The target is a bacterial NUDIX domain-containing protein.

Target sequence: MAEKVYGFVLRDGEEERELLVFEHAGIPEAGLQVPGGTVEVGETPLQAVSREVLEESGLPLGGWEAATTFEANGQLWRCYVTTPAMVLPDTWRCEPLGPERAQGLRFEYRWTPLEGGDELAGAQEEARRAVAAFVAGRGG

Starting minibinder sequence: QSSPDLPFSLEQLEEMLEILQEEYEDAQQSGAADEAELQVLEFFIEYVQQQIAKRKEEEAEEQ

A model of the two together, with the target as the first chain:
């Protein structure tokens, strides 16, 4: 069973906690997503989420906490959360590294409320709800 | 001509480097961090240092 990691990057907005999301430039049907991907051979899940977030957003982020793990689409999904200390831009565009770069894909980043915000694509919406519950439980 | 991928200023890059270096030192001192975590932090530090060097070269060429 393939292992997938997803990185949920949070910040404290003026009124509420916000989640970093992206869309594929010019491909709205792909829906709203968070960075993630397959754990590679010889890699731990922590290394994978760090690498995938750097490759897909340009952000060298640490401080990942394991929020939830569940099965989706025949895969094991490991979802991590971090709230970085650095101030991040409100929006940016990223040409991801790796295979997506060769396809000419570009990711457009923005923030949405972690709860009550825009719905994520497919099973990522289920992951978002689980991450939101994790964050609410620890911040209580 | 491609657009900038990510608009990090030199100031932002230097803040990132400082944060990453503190995280690396904390992880080393704690004794709880495993080798994989340290390797990730080392890679990030090198990555950001390279970006800083690029920005400084770009600024020198503008002068």
């Amino acid at each position: 069973m393939a292992e997938k990691v997803y990185g949920f990057v949070l910040r404290d907005g003026e009124e509420e906690r916000e989640l970093l999301v992206f869309e594929h430039a010019g491909i709205p049907e792909a829906g709203l997503q968070v960075p993630g991907g397959t754990v590679e051979v010889g890699e731990t899940p922590l290394q994978a989420v760090s690498r995938e977030v750097l490759e897909e957003s340009g952000l060298p982020l640490g401080g990942w906490e394991a929020a939830t793990t569940f099965e989706a689409n025949g895969q094991l999904w490991r979802c991590y959360v971090t709230t970085p200390a650095m101030v991040l831009p409100d929006t940016w565009r990223c040409e991801p590294l790796g295979p997506e770069r060769a396809q000419g894909l570009r990711f457009e980043y923005r923030w949405t409320p972690l709860e009550g915000g825009d719905e994520l694509a497919g099973a990522q919406e289920e992951a978002r709800r689980a991450v939101a519950a994790f964050v609410a439980g620890r911040g209580g | 001509q491609s657009s900038p991928d990510l608009p990090f200023s030199l100031e932002q890059l230097e803040e990132m480097l400082e944060i990453l270096q503190e995280e690396y030192e904390d992880a080393q001192q704690s004794g709880a961090a495993d080798e994989a975590e340290l390797q990730v932090l080392e890679f990030f530090i090198e990555y950001v240092q390279q970006q800083i060097a690029k920005r400084k070269e770009e600024e020198a060429e503008e002068q």

All structures and changes in binding described here were predicted by computation, and none was checked by experiment.

## Mutant 1: D5V

D5V left predicted affinity essentially unchanged. D5, in the binder's N-terminal loop, had rested against target E95, placing two negative charges close together. Valine removed that pairing but only grazed target C94, while binder P4 picked up a contact with target L97. Relief of the repulsion may have been offset by the lost packing, or the charge pair may have mattered little. The starting design remained the running best.

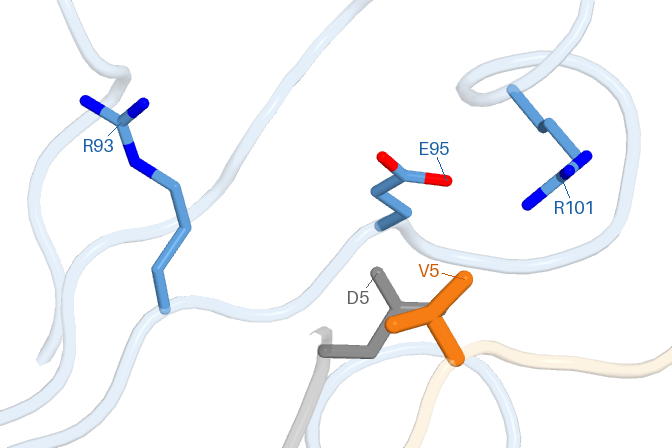
D5V with target R93, E95 and R101, showing the old side chain in gray, the new one in orange and the target's residues in blue. Throughout, dashed lines are the polar contacts of just the one model drawn; the text follows the consensus of the predictions, so the two can differ.

## Mutant 2: Q1N and D5R

Q1N and D5R together were favored by the calculation. Neither glutamine nor asparagine at the binder's N-terminus kept a lasting contact with the target. Arginine at position 5 removed the like-charge pairing with target E95, but formed no salt bridge or other persistent contact in its place.

A positive charge might suit the neighborhood of E95 at longer range. However, removing the negative charge with valine had made no real difference, and the contacts did not explain the gain or show which mutation supplied it. Both were carried forward in the new running best.

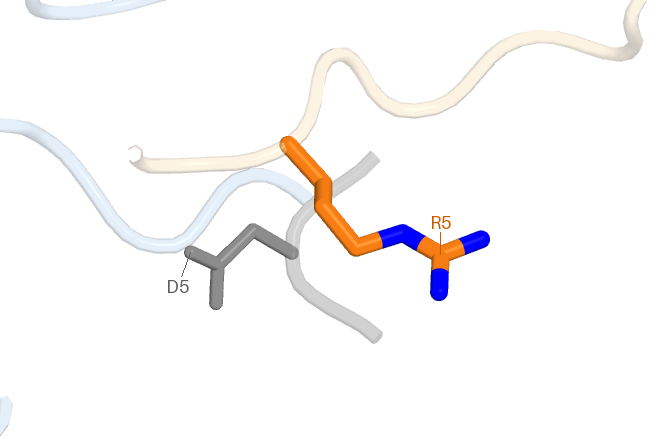
D5R, with the old binder laid onto the new pose and no target residue near enough to be drawn.

## Mutant 3: A36E

Predicted binding was stronger with A36E. Alanine at this position in the binder's second helix had lain against target Q47. The longer glutamate reached target T44, formed a hydrogen bond with it, and packed against both T44 and L46. Elsewhere, a backbone hydrogen bond appeared between binder S2 and target R101.

Glutamate plausibly suited this spot because its carboxylate can accept a hydrogen bond while its methylene groups lie against a nonpolar neighbor. A36E joined the running best.

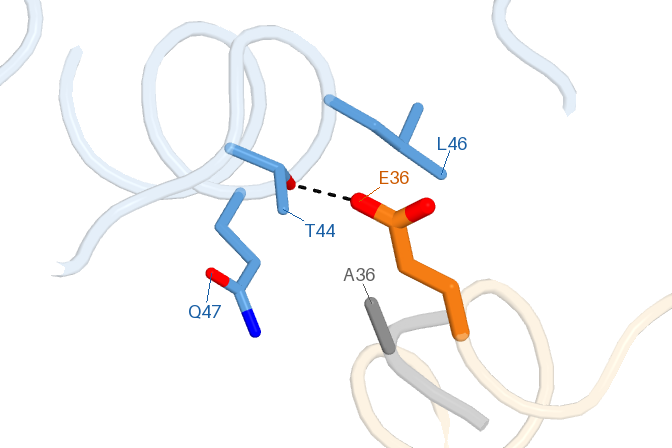
A36E alongside target T44, L46 and Q47.

## Mutant 4: Y47H

Y47H was expected to reduce affinity. Binder Y47, farther along the second helix, had packed against target L54, whereas histidine only brushed it. A tyrosine ring offers a broad face to a leucine side chain, and the smaller, more polar imidazole probably covered that hydrophobic surface less well. The running best kept Y47.

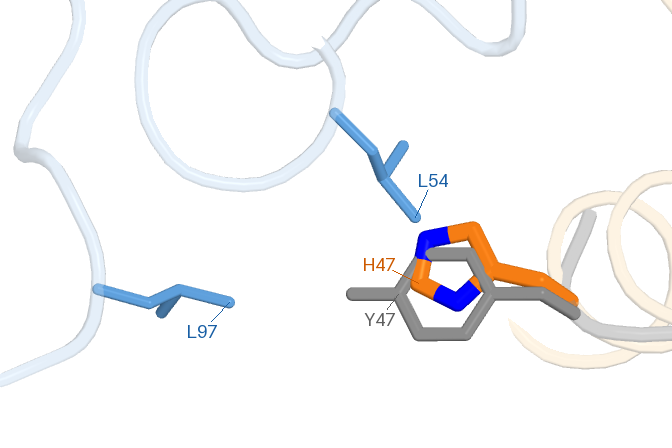
Y47H shown with target L54 and L97.

## Mutant 5: E37A and V40F

The combination of E37A and V40F was strongly disfavored by the calculation. In the running best, these two residues of the second helix faced the target helix carrying L46 and S50: binder E37 made a glancing contact with L46, and binder V40 sat against S50.

The mutant could not be placed reliably on the target, so its contacts could not be interpreted. A phenyl ring may have been too bulky for the space valine occupied, but the loss of E37 could also have contributed. Neither mutation was kept.

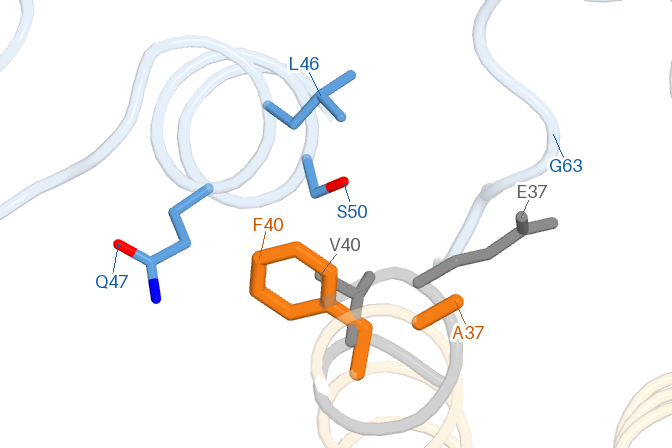
V40F and E37A with target L46, Q47, S50 and G63.

## Mutant 6: E15N

Predicted affinity was higher with E15N. Glutamate at this position in the binder's first helix had made no persistent contact with the target, while asparagine lightly touched target M86 and V87. The backbone hydrogen bond between binder S2 and target R101 disappeared, suggesting that it was dispensable.

A shorter, uncharged side chain may have sat more comfortably beside these nonpolar residues, although such faint contacts were a thin explanation for the gain. This mutant became the running best.

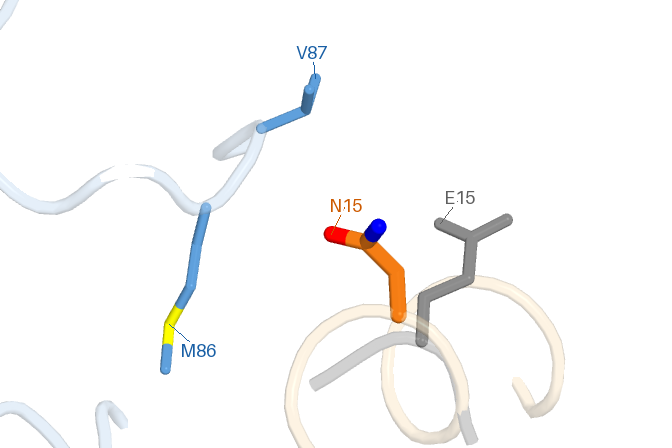
E15N next to target M86 and V87.

## Mutant 7: E36L

E36L was computed to be unfavorable. Binder E36 had been hydrogen-bonded to target T44 and had packed against T44, L46 and Q47. Leucine retained only the packing against T44.

Both alanine and leucine had now fared worse than glutamate here. This suggested that the site rewarded reach combined with a polar tip, which nonpolar bulk could not replace. E36 stayed in the running best.

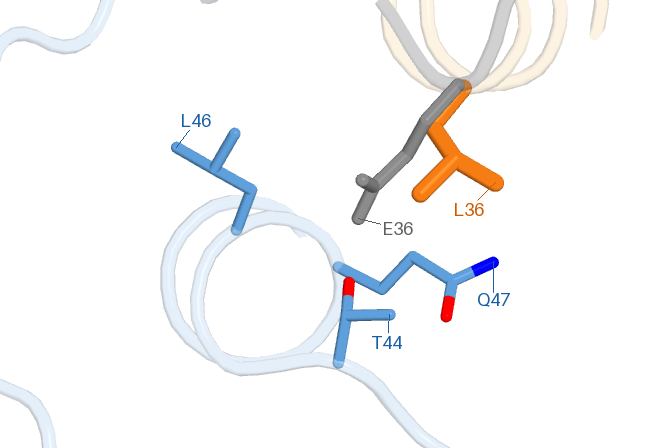
E36L with target T44, L46 and Q47.

## Mutant 8: F44K

With F44K, predicted binding was much weaker. Binder F44, in the second helix, had occupied a central spot against target S50, L54, P60 and L61. With lysine there, the calculation found no dependable binding arrangement.

The surrounding target residues were uncharged and mostly nonpolar, so a likely cost was burying a positive charge without a partner. The mutation was not carried forward.

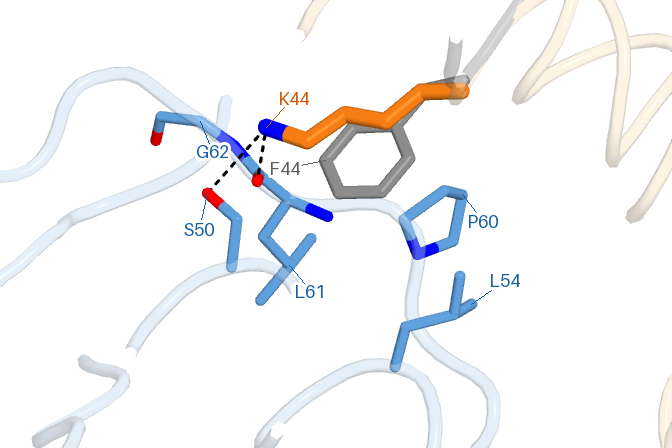
F44K among target S50, L54, P60, L61 and G62.

## Mutant 9: L20F and L41R

L20F combined with L41R was expected to reduce affinity sharply. Binder L20, in the first helix, had nestled against target P60 and M86, and binder L41, in the second, had just reached target G62. The mutant's position on the target was too uncertain to assign new contacts.

Phenylalanine may have crowded the surface that leucine fitted. Arginine may instead have brought a charge too close to the interface or disturbed packing between the binder's helices. The two effects could not be separated, and both leucines were retained.

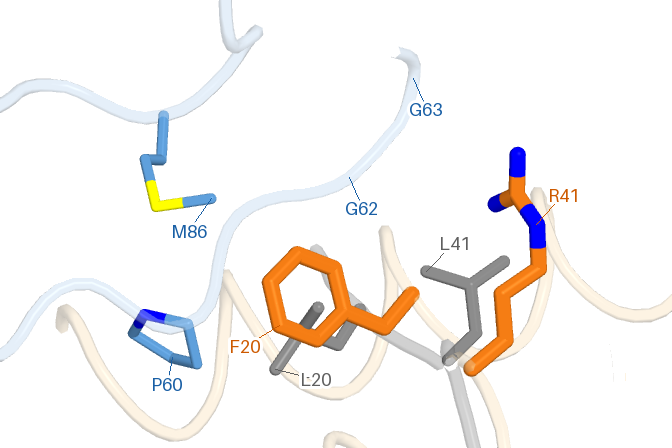
L20F and L41R with target P60, G62, G63 and M86.

## Mutant 10: F8N and E36L

Predicted affinity was far lower for F8N together with E36L. Binder F8, in the N-terminal loop, had packed against target G58, L59, P89 and W92, while binder E36 had supplied the hydrogen bond to target T44. No trustworthy model of the complex emerged for the pair.

E36L alone had caused a more moderate setback, so F8N probably added to the damage. A small polar amide would be a poor substitute for a phenyl ring among leucine, proline and tryptophan. The running best was unchanged.

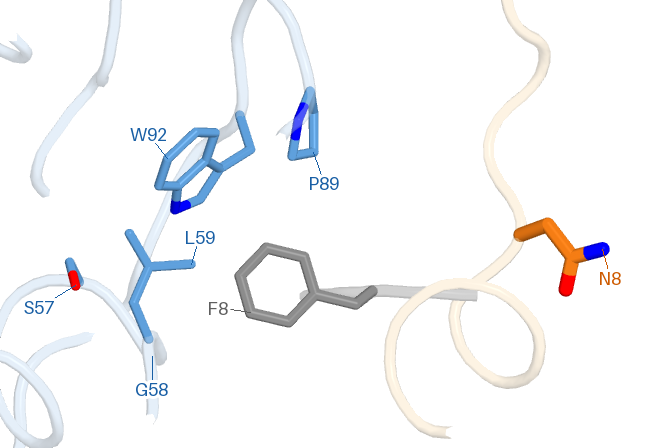
F8N with target S57, G58, L59, P89 and W92, the mutant laid onto the earlier design's pose.

## Mutant 11: N15V

N15V was computed to be highly unfavorable. The light contacts of binder N15 with target M86 and V87 were lost, and valine made no lasting ones of its own.

Valine is uncharged too, so simply removing the original glutamate's charge was not enough at this position. Its branched shape or lack of a polar group may have mattered, but the small change in contacts did not account for so large a drop. N15 was kept.

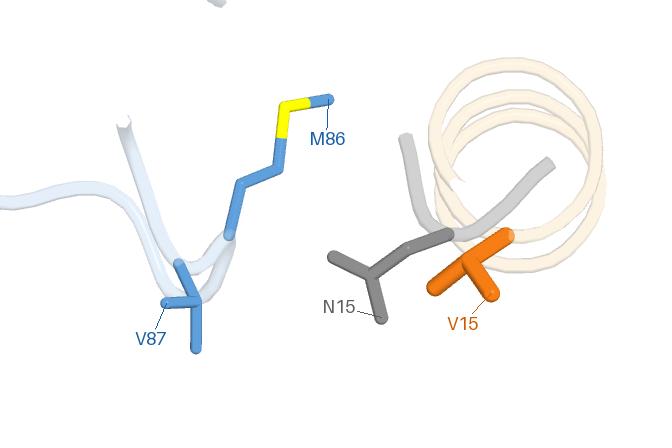
N15V beside target M86 and V87.

## Mutant 12: F8Y

The calculation strongly disfavored F8Y. Tyrosine added only a hydroxyl to the binder ring that had lain against target G58, L59, P89 and W92, yet the mutant no longer had a well-defined placement on the target.

The site may have lacked either room for the hydroxyl or a hydrogen-bond partner for it. Along with the mutant containing F8N, this pointed to a close-fitting, nonpolar site where aromatic character alone was insufficient. The running best retained F8.

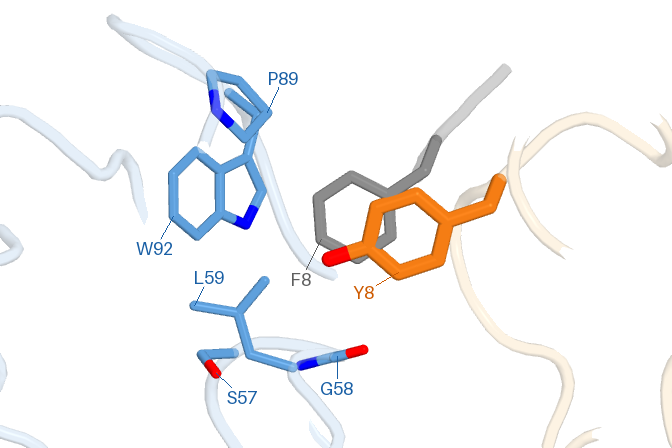
F8Y with target S57, G58, L59, P89 and W92.

## Mutant 13: P7E

P7E gave much weaker predicted binding. Binder P7, in the N-terminal loop, had rested on target W92. Glutamate still touched W92 and also reached target R93, though without a salt bridge. Meanwhile, binder L6 lost its contact with target G58, and binder I19 lost its contact with target A85.

Proline restricts the backbone, and its ring sits well against tryptophan. Replacing it may have loosened the loop and shifted the binder enough to disturb packing elsewhere. P7E was not adopted.

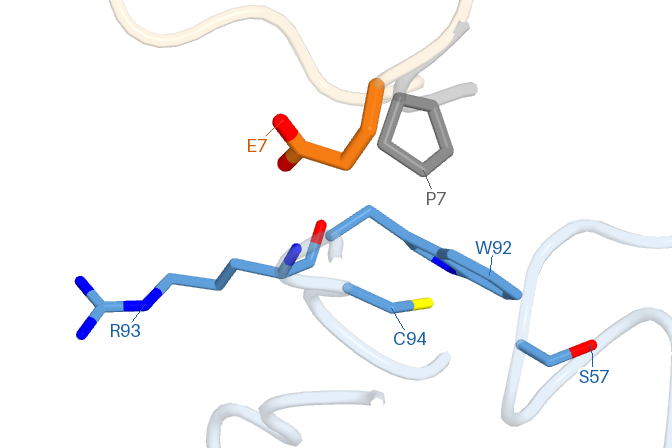
P7E near target S57, W92, R93 and C94.

## Mutant 14: P7S

For P7S, predicted affinity was far lower than for the running best. Serine gave up the packing of binder P7 against target W92 and formed a hydrogen bond to the backbone of target R93. Binder L6 also gained a contact with target C94.

These additions evidently did not compensate. Glutamate had kept contact with W92 and serine had not, yet both fared badly, suggesting that proline's rigidity and ring shape were what counted. P7 remained in place.

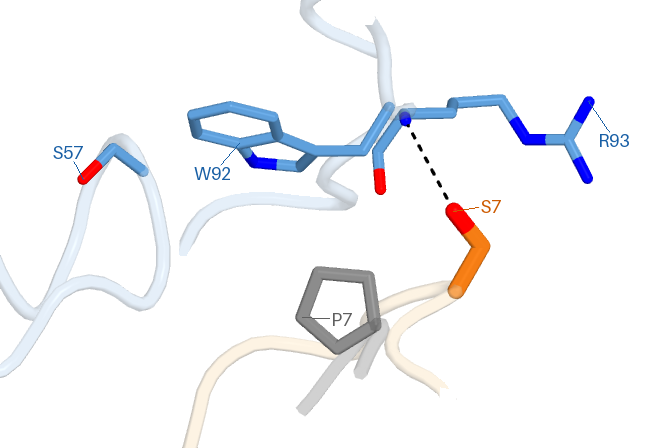
P7S with target S57, W92 and R93.

## Mutant 15: L6E and L20Y

L6E paired with L20Y was computed to be very unfavorable. Binder L6, in the loop, had lain against target G58, and binder L20, in the first helix, against target P60 and M86. The calculation could not settle on a bound arrangement for the mutant.

Glutamate may have put a charge where nonpolar packing was needed, or tyrosine may have been too large. Both mutants with an aromatic residue at position 20 had fared poorly, but each carried a second mutation, so position 20 could not be singled out. Neither change was retained.

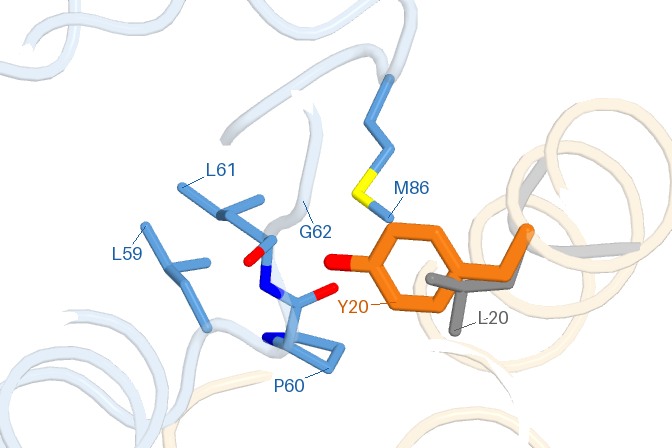
L20Y with target L59, P60, L61, G62 and M86, the mutant laid onto the earlier design's pose.

## Mutant 16: F44N

F44N was expected to enhance affinity. Binder F44 had packed against target S50, L54, P60 and L61. Asparagine lost the contact with L54 but kept the one with P60, and formed hydrogen bonds to S50 and the backbone of L61. Binder V40 also regained packing against target S50.

Although this site looked largely hydrophobic, it held polar groups that a phenyl ring could cover but not satisfy. A compact, neutral amide apparently could bridge them, without the charge and length of lysine. F44N was carried into the running best.

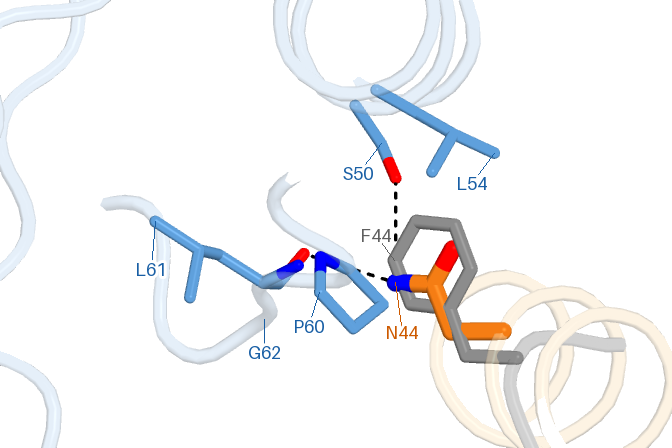
F44N among target S50, L54, P60, L61 and G62.

## Mutant 17: N44D

Predicted binding became much weaker with N44D. Aspartate still lay against target P60, but the hydrogen bonds to target S50 and the L61 backbone were both gone. A new contact between binder F43 and target L54 did not make up for them.

Aspartate is nearly the same shape as asparagine, but it is charged and lacks a side-chain hydrogen-bond donor. With lysine also disfavored, the site seemed intolerant of either charge, and the donor probably explained some of asparagine's advantage. N44 was kept.

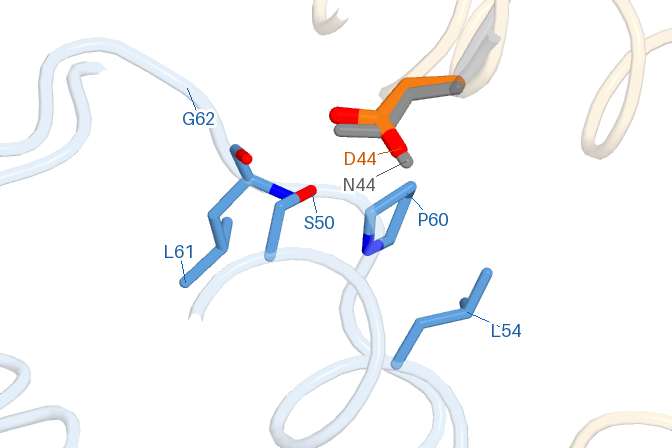
N44D with target S50, L54, P60, L61 and G62.

## The final design and what the predictions favored

The best design overall was mutant 16, carrying Q1N, D5R, E15N, A36E and F44N. Its predicted binding was much stronger than that of the starting design, and its interface was modelled with confidence.

Final sequence: NSSPRLPFSLEQLENMLEILQEEYEDAQQSGAADEEELQVLEFNIEYVQQQIAKRKEEEAEEQ

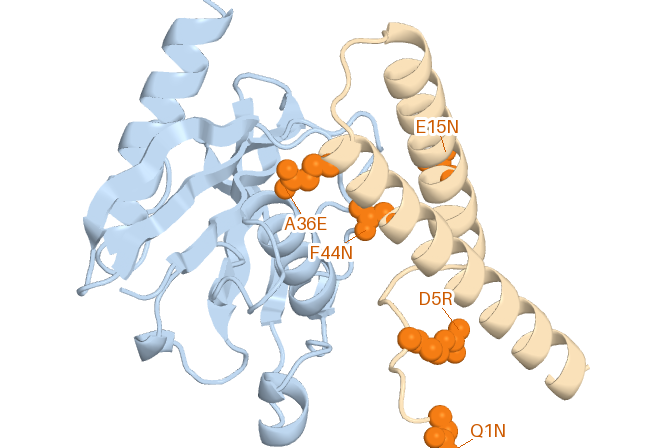
The whole final complex, with the target in pale blue, the binder in pale orange and the side chains that differ from the start as orange spheres.

In the binder's loop, the predictions favored a rigid proline at position 7 against target W92 and C94, and phenylalanine at position 8 against target G58, L59, P89 and W92. Binder P4 and L6 extended this nonpolar surface. In the first helix, binder M16, I19 and L20 covered target P60, A85 and M86, although none was tested alone. Asparagine was preferred at position 15 and the N1/R5 pair near the terminus, for reasons the contacts left unclear.

Along the second helix, the predictions favored glutamate at position 36 to hydrogen-bond with target T44, a neutral amide at position 44 to bridge target S50 and the L61 backbone, and tyrosine at position 47 to cover target L54. Binder V40 and V48 supplied compact packing alongside them.

The calculation argued against a charge at binder position 44, polar replacements for P7 or F8, alanine or leucine at 36, valine at 15 and histidine at 47. Aromatic bulk at 20 or 40 was also suspect, though only from double mutants. Overall, the predictions favored closely fitted nonpolar side chains across most of this surface, with polar ones where the target offered well-placed hydrogen-bond partners.